Client: The target is the TonB C-terminal domain-containing protein from Acidihalobacter ferrooxydans.

Target sequence: MPGVIQQERAHRVAMYMREVDGILGHSLRIQRVQDEAAKMKEAGHPVPLSTGWCDAVAVVRYDGKVVGVRDTQCASQELESEMRRAIMNASPLPPPPLIDHKEAYVYVRLYAPVATPGVDGN

Starting nanobody, numbered sequentially: EVQLVESGGGLVQPGGSLRLSCTASGMIYSINRMGWYRQAPGNQRELAATISERGIPYYADSVKGRFTISRDKNTVYLQMNSLKPEDTAVYYCHLRNVSFTEGALNYWGQGTQVTVSS

In silico complex, binder last:
């Protein structure tokens, strides 16, 4: 029965990662609204944020606490800073499956648009 | 065990082009990145370009617009155009497997020399 058990474990991980993607997408949207407002206030005029894809690995403790962010690679350094903050600010995340007193390495991939779409579009 | 087989290095004049390739074999996880790092004499190894399993690329600022990374499954290609003497380095293929339970697992090729000289 190893094939069935492995499929079930992979499914649980996939479901978890989808849930985390939603949570982090929302956190990033909030972060970008705040950052855009801060840049506009500092500059005295609108200053567009960087856009593009962002990859990172969130290190999530068995109880959901985010204890680190690794391998952040985004379209720009500005996005990398925003992504790190968005991930850390989303702590605690739901407890990761298959982890007992250890940490999970949660792959995160998000697209950061210029305009913030609705909540589901994040 | 993971193995990386590189090819495509050599000597070229400034303004020239080279195409590197690297094929990974062995246990390659569904979430991974492949790419190229480079190391010039006296310098530390630095990222040149990477590409994810879904084809999302990332480039160091020093190579943007001149290098193009692409991927066909477990083979990664680096097209290097408009080469400059400062691109002279040993180029290392890199694979990073991402495991939900084990973290990042990194593998390196043996390196291939790229020399850009008049």
């Amino acid at each position: 029965m190893p094939g069935v058990i492995q499929q079930e474990r992979a499914h649980r991980v996939a479901m978890y990662m989808r849930e985390v993607d939603g949570i982090l997408g929302h956190s990033l949207r909030i972060q970008r609204v705040q950052d855009e407002a801060a840049k506009m206030k500092e500059a005295g005029h609108p200053v567009p944020l960087s856009t593009g894809w962002c990859d990172a690995v969130a290190v999530v403790r068995y109880d959901g606490k985010v204890v680190g962010v690794r391998d952040t690679q985004c379209a720009s350094q500005e996005l990398e800073s925003e992504m790190r903050r968005a991930i850390m600010n989303a702590s605690p995340l739901p407890p990761p499956p298959l982890i007992d007193h250890k940490e999970a390495y949660v792959y995160v991939r998000l697209y950061a648009p210029v305009a913030t779409p609705g909540v589901d579009g994040n | 065990e993971v193995q990386l087989v590189e090819s495509g290095g050599g000597l070229v004049q400034p303004g020239g082009s080279l195409r590197l390739s690297c094929t990974a074999s062995g246990m390659i996880y569904s979430i991974n990145r492949m790419g190229w790092y480079r190391q010039a004499p006296g310098n530390q190894r630095e990222l040149a370009a990477t590409i994810s399993e879904r084809g999302i690329p990332y480039y160091a600022d020093s190579v943007k617009g001149r290098f193009t990374i692409s991927r066909d499954k477990n083979t990664v290609y680096l097209q290097m155009n408009s080469l400059k003497p400062e691109d002279t380095a040993v180029y290392y293929c890199h694979l990073r497997n991402v495991s939900f339970t084990e973290g990042a697992l990194n593998y390196w090729g043996q390196g291939t020399q790229v020399t850009v000289s008049s």

Consultant: All structures and changes in binding discussed here are computed, and none has been confirmed by measurement.

Client: What does p.Arg54Tyr/p.Ser99Trp do to the nanobody?

Consultant: It ranks far worse than the starting design, our baseline. Arg54 in CDR2 lay against the target's Arg109 despite their like charges, while Ser99 in CDR3 grazed the target's Tyr105. The mutant cannot be placed reliably, and neither substitution can be blamed individually.

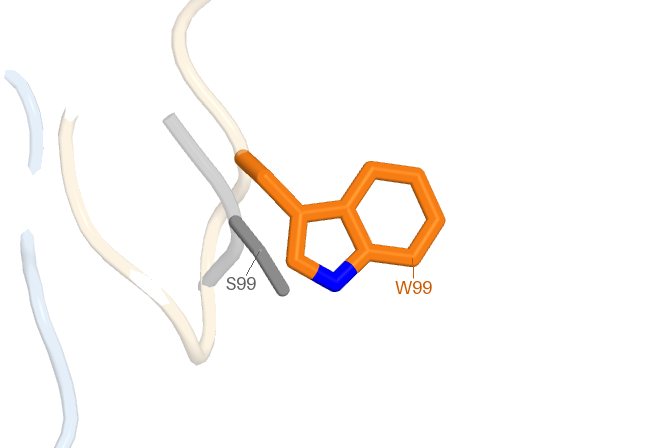
The p.Ser99Trp site, with the old side chain gray and the new orange; target residues, blue in close-ups, are too distant to appear. These views use one predicted model apiece and draw its polar contacts as dashes; the text follows the consensus of the predictions, so the two can differ.

Client: And p.Ser52Trp, in CDR2?

Consultant: It is predicted to stabilize the complex and becomes the baseline. Serine only brushed the target's Asp55, Tyr107 and Arg109. Tryptophan rests against Asp55 and Tyr107, probably filling spare room. The binder's Arg33 switches its salt bridge from the target's Asp55 to Asp71.

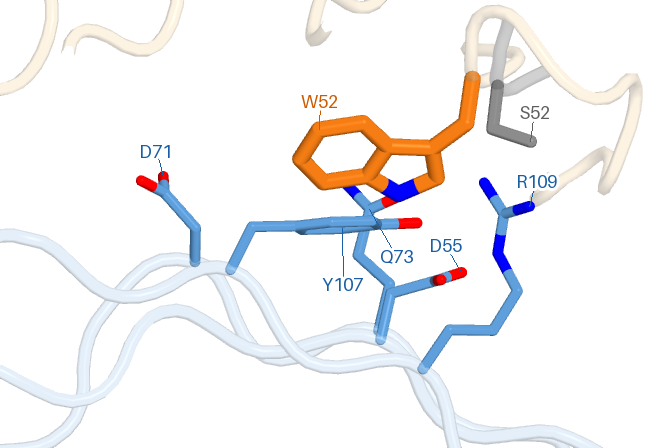
p.Ser52Trp with target Asp55, Tyr107 and Arg109.

Client: What about p.Ile56Gly/p.Phe100Leu?

Consultant: It scores far below the baseline, with no dependable binding mode. Ile56 in CDR2 contacted the target's Trp53 and Arg109. Phe100 in CDR3 filled a largely hydrophobic pocket, including the target's Val13, Tyr16, Met17, Pro96, Pro97 and Ile99. Both substitutions remove nonpolar surface, but this mutant cannot separate their effects.

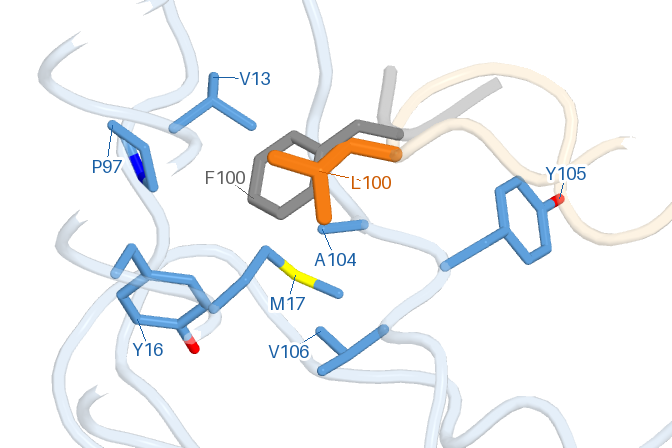
p.Phe100Leu with target Val13, Tyr16, Met17 and Pro97.

Client: Suppose we take p.Ile56Tyr?

Consultant: The modelled interaction gets weaker. Tyrosine keeps the contact with the target's Trp53 but loses Arg109, and the binder's Tyr58 gives up hydrogen bonds to the target's Asp55 and Gln73. In this pose, the ring may disturb its neighbor.

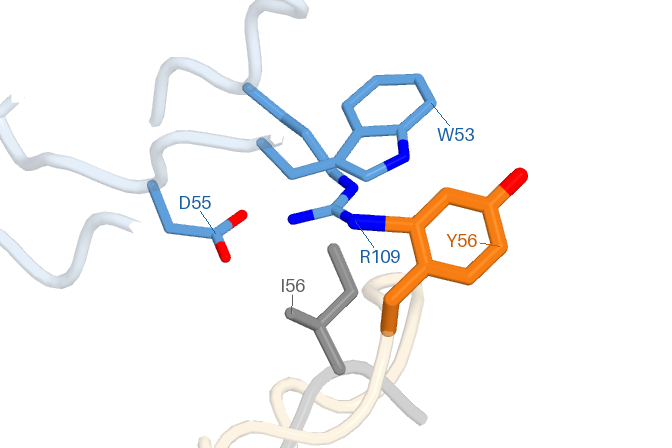
p.Ile56Tyr with target Trp53, Asp55 and Arg109.

Client: How does p.Thr101Asn fare?

Consultant: It ranks far worse, and its placement is uncertain. Thr101 in CDR3 leaned on the target's Ile99. Asparagine lacks threonine's methyl group and branching, which may help seat the binder's adjacent Phe100.

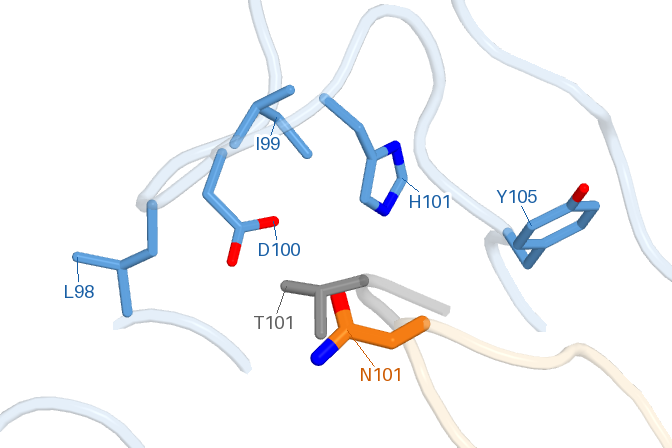
p.Thr101Asn with target Leu98, Ile99 and Tyr105.

Client: And p.Phe100Leu by itself?

Consultant: It is predicted to impair binding severely, leaving no credible pose. Phenylalanine filled the pocket while its backbone hydrogen-bonded to that of the target's Tyr105. Leucine is hydrophobic too, so the ring's size and flat shape probably matter.

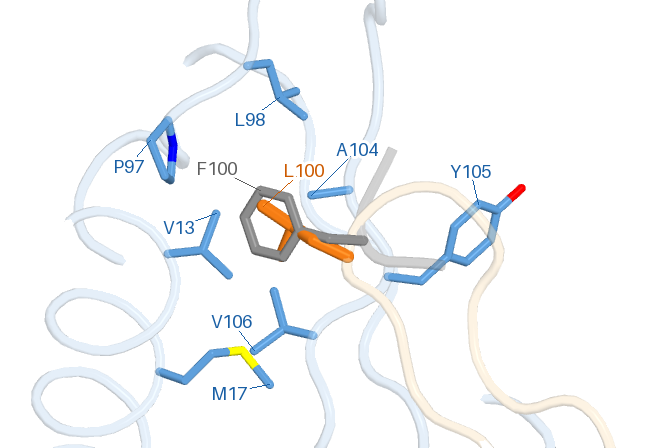
p.Phe100Leu with target Val13, Met17, Ala104 and Tyr105.

Client: What happens with p.Tyr58Leu, in CDR2?

Consultant: It scores below the baseline. Tyrosine hydrogen-bonded to the target's Asp55 and the Gln73 backbone. Leucine lies against the target's Gln73, Cys74 and Ala75 but makes neither bond, so losing the ring and its hydroxyl is the likely cost.

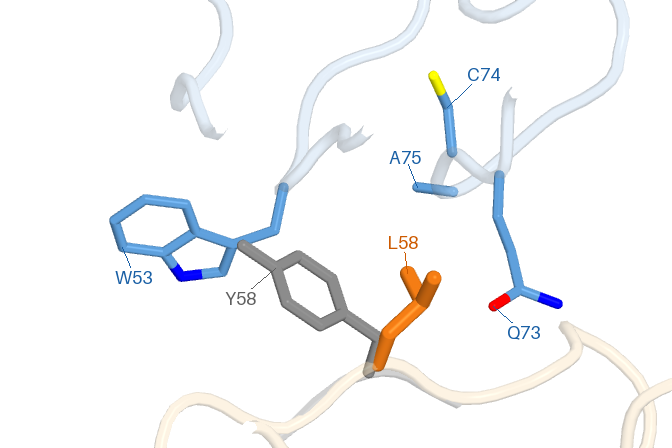
p.Tyr58Leu with target Gln73, Cys74 and Ala75, the old binder laid onto the new pose.

Client: And p.Arg33Val, in CDR1?

Consultant: That is predicted to destabilize the complex. Arginine formed a salt bridge with the target's Asp71 and a hydrogen bond with Gln73, whereas short, uncharged valine only skims Asp55 and Tyr107. The binder's Arg96 gains a bridge to the target's Asp55, apparently without compensating.

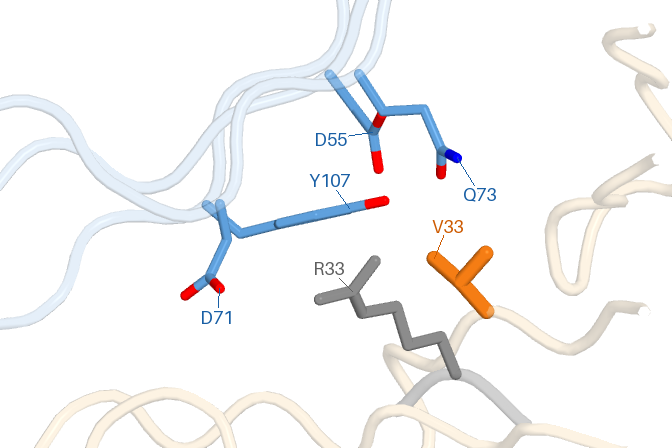
p.Arg33Val with target Asp55, Asp71, Gln73 and Tyr107.

Client: What comes of p.Trp52Asp/p.Asn106Asp?

Consultant: The pair is predicted to improve binding, and both enter the baseline. Position 52 trades tryptophan's packing for a salt bridge with the target's Arg109. Position 106 in CDR3, previously without a lasting contact, just reaches the target's Gln73. The pose shifts, and the binder's Arg33 leaves the target's Asp71 for Asp55 and Trp53. Charge pairing may help, but neither substitution can be credited alone.

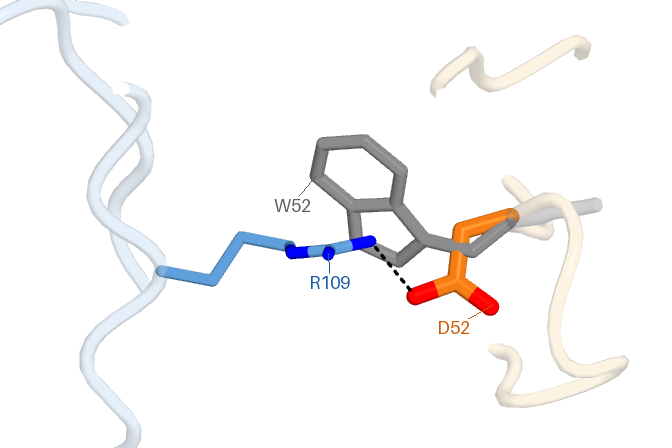
p.Trp52Asp with target Arg109, the old binder laid onto the new pose.

Client: How about p.Ile56Tyr/p.Leu105Ser?

Consultant: It ranks about level, so the baseline stands. In the shifted pose, neither binder position touches the target consistently, before or after substitution. That may be why Tyr56 now seems tolerated.

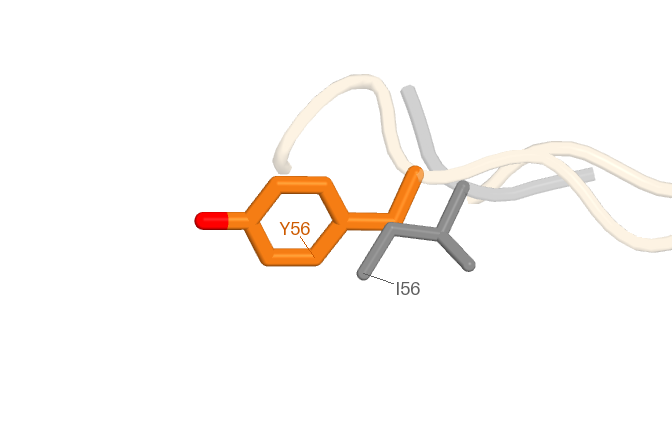
The p.Ile56Tyr site, with no target residue near enough to draw.

Client: And p.Asn97Met, in CDR3?

Consultant: The modelled interaction gets stronger, making this the baseline. Asparagine had no persistent contact, and methionine only grazes the target's Tyr107, so the benefit may be indirect. The binder's Ile31 leaves Tyr107 for the target's helical Ala14 and Arg18. The binder's Asp52 exchanges its Arg109 bridge for a hydrogen bond to the target's Tyr111.

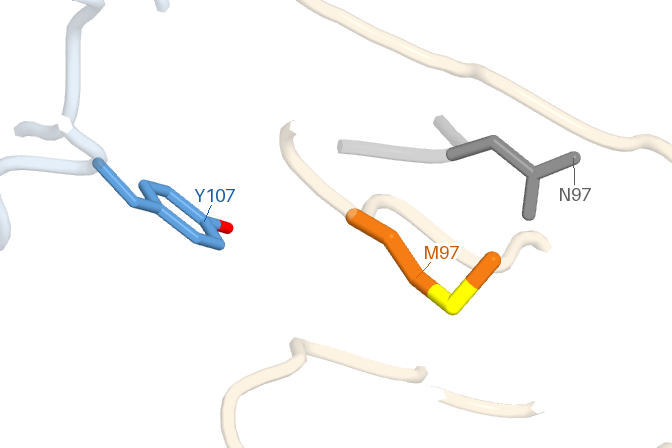
p.Asn97Met with target Tyr107.

Client: What does p.Ile31Met/p.Ile56Tyr give?

Consultant: It scores about even. At position 31 in CDR1, methionine keeps the target's Met17 and Arg18, loses Ala14 and adds Asp21, Tyr107 and Arg109. Tyr56 lies against the target's Tyr111, as isoleucine did. The binder's Asp52 loses its hydrogen bond, so gains and losses may cancel.

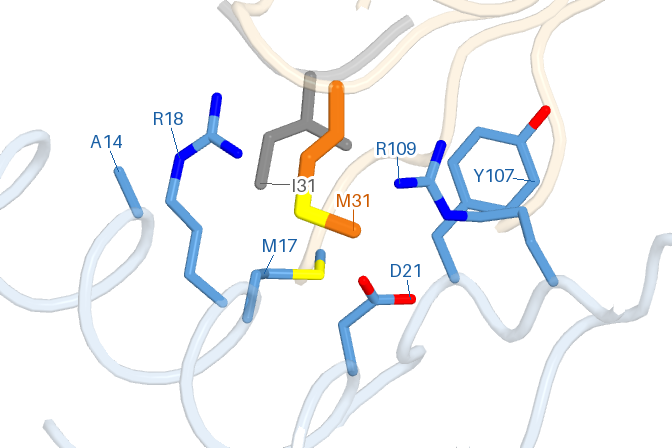
p.Ile31Met with target Met17, Arg18, Asp21 and Tyr107.

Client: And p.Ile31Met alone?

Consultant: Predicted binding is essentially unchanged, and Ile31 stays. Methionine swaps the target's Ala14 and Arg18 for Asp21 and Tyr107, retaining Met17. Either hydrophobic side chain seems to suit this surface.

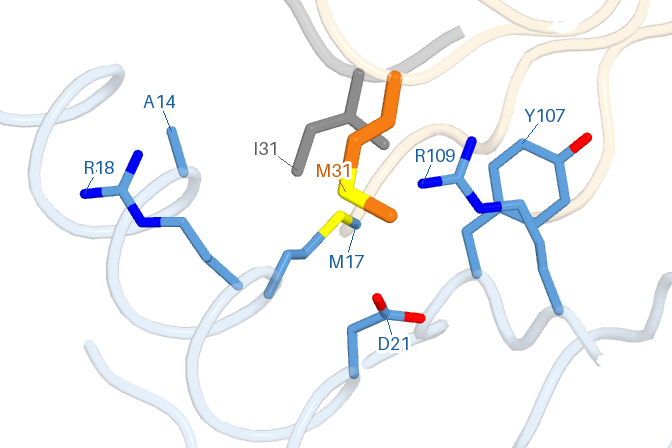
p.Ile31Met with target Met17, Asp21 and Tyr107.

Client: What about p.Arg54Asp?

Consultant: It ranks worse. Arginine sat near the target's like-charged Arg18 and Arg109, and aspartate forms a salt bridge with Arg18. However, the binder's Asp52 and Ile56 both lose the target's Tyr111, and its Arg96 stops packing against the target's Asp71. Those losses may outweigh the bridge.

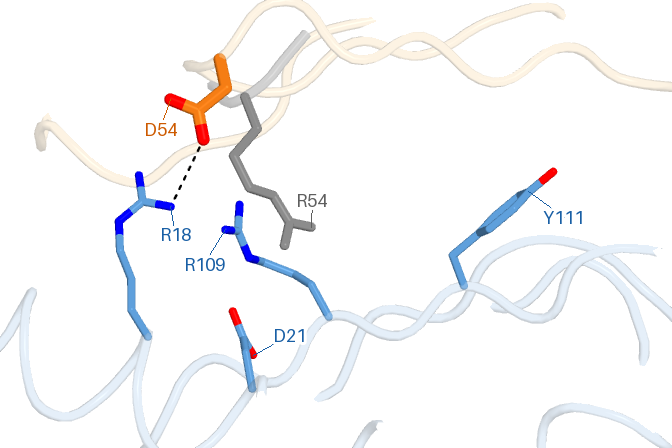
p.Arg54Asp with target Arg18, Arg109 and Tyr111.

Client: How does p.Tyr58Thr compare?

Consultant: It is predicted to destabilize the complex greatly. Tyrosine now rests on the target's Gly52 and Trp53, while threonine holds no contact. The pose moves and the binder's Ile31 leaves the target's helix, suggesting that the ring helps orient the whole nanobody.

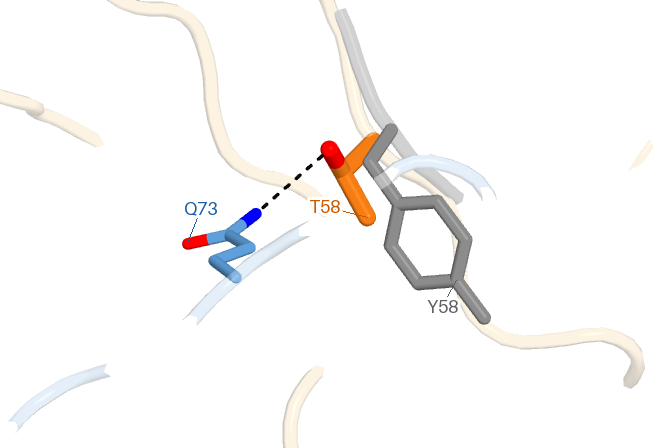
p.Tyr58Thr with target Gln73, the old binder laid onto the new pose.

Client: And p.Pro57Ile, in CDR2?

Consultant: The modelled interaction is about as strong, and proline stays. Neither side chain engages the target steadily. The binder's Asp52 regains its bridge to the target's Arg109, without evident benefit.

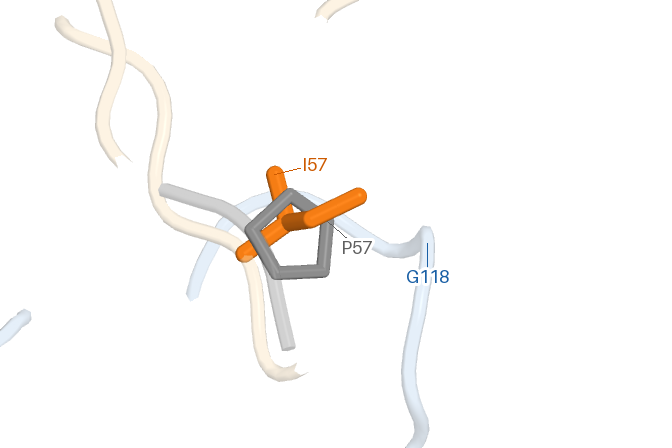
p.Pro57Ile with target Gly118.

Client: What does p.Tyr58Lys do?

Consultant: It scores far below the baseline. Lysine loses the target's Gly52 and Trp53, the pose shifts, and the binder's Ile31 again leaves the helix. A new salt bridge from the binder's Arg54 to the target's Asp55 does not rescue it. A flexible, charged chain seems a poor replacement for the ring.

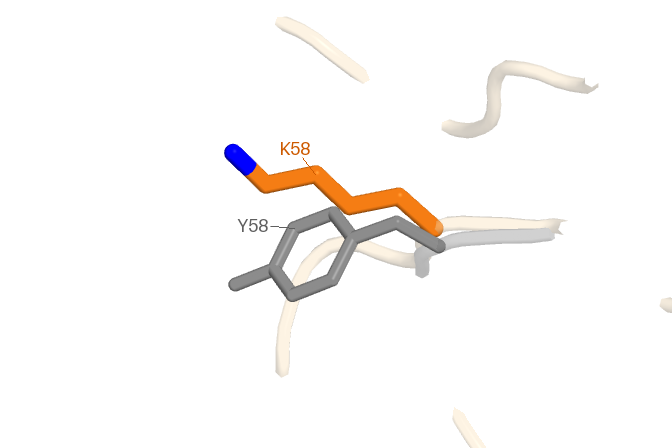
p.Tyr58Lys, the old binder laid onto the new pose, with no target residue near enough to draw.

Client: And p.Ala104Pro, in CDR3?

Consultant: It ranks about the same and is not kept. Proline preserves alanine's contact with the target's Asp71 and adds Val57, while the binder's Arg96 loses the target's Gln73, perhaps an even trade.

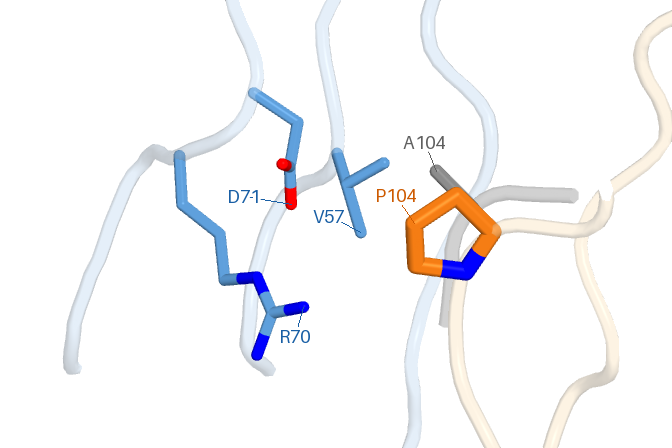
p.Ala104Pro with target Val57, Arg70 and Asp71.

Client: Which design is best overall?

Consultant: The one carrying p.Ser52Asp/p.Asn97Met/p.Asn106Asp. It ranks far better than the start, and its interface is predicted with confidence.

Final sequence: EVQLVESGGGLVQPGGSLRLSCTASGMIYSINRMGWYRQAPGNQRELAATIDERGIPYYADSVKGRFTISRDKNTVYLQMNSLKPEDTAVYYCHLRMVSFTEGALDYWGQGTQVTVSS

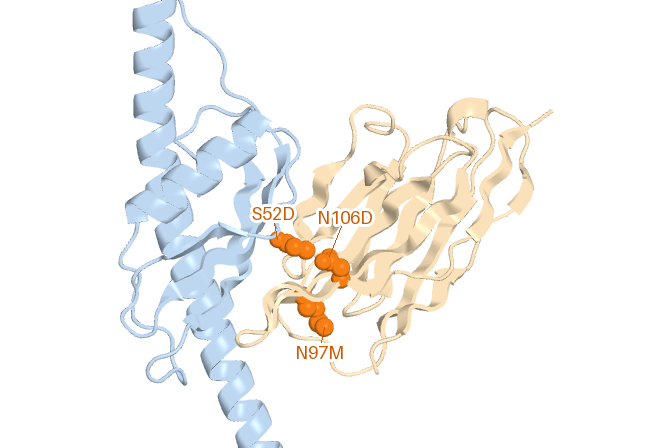
The final complex, target pale blue and binder pale orange, with side chains that differ from the start as orange spheres.

Client: So what does this target want from a binder?

Consultant: The predictions favor the binder's Phe100 in the hydrophobic pocket, with Thr101 beside it, and Tyr58 against the target's Gly52 and Trp53. They favor positive Arg33 by the target's Asp55, and isoleucine or methionine at binder position 31 against the target's Met17. The binder's Arg96 and Val98 also cover the target's strand surface around Tyr107, though neither was varied.

In the best model, the binder's acidic Glu53 pairs with the target's Arg18 and Arg109, while its Asp52, introduced together with Asp106, bonds to the target's Tyr111. Methionine is favored over asparagine at binder position 97, despite little direct contact.

The predictions argue against replacing the binder's rings at 58 and 100 with nonaromatic side chains, putting asparagine at 101, or removing the charge at 33. They also caution against aspartate at 54, where a new salt bridge comes with the loss of surrounding contacts.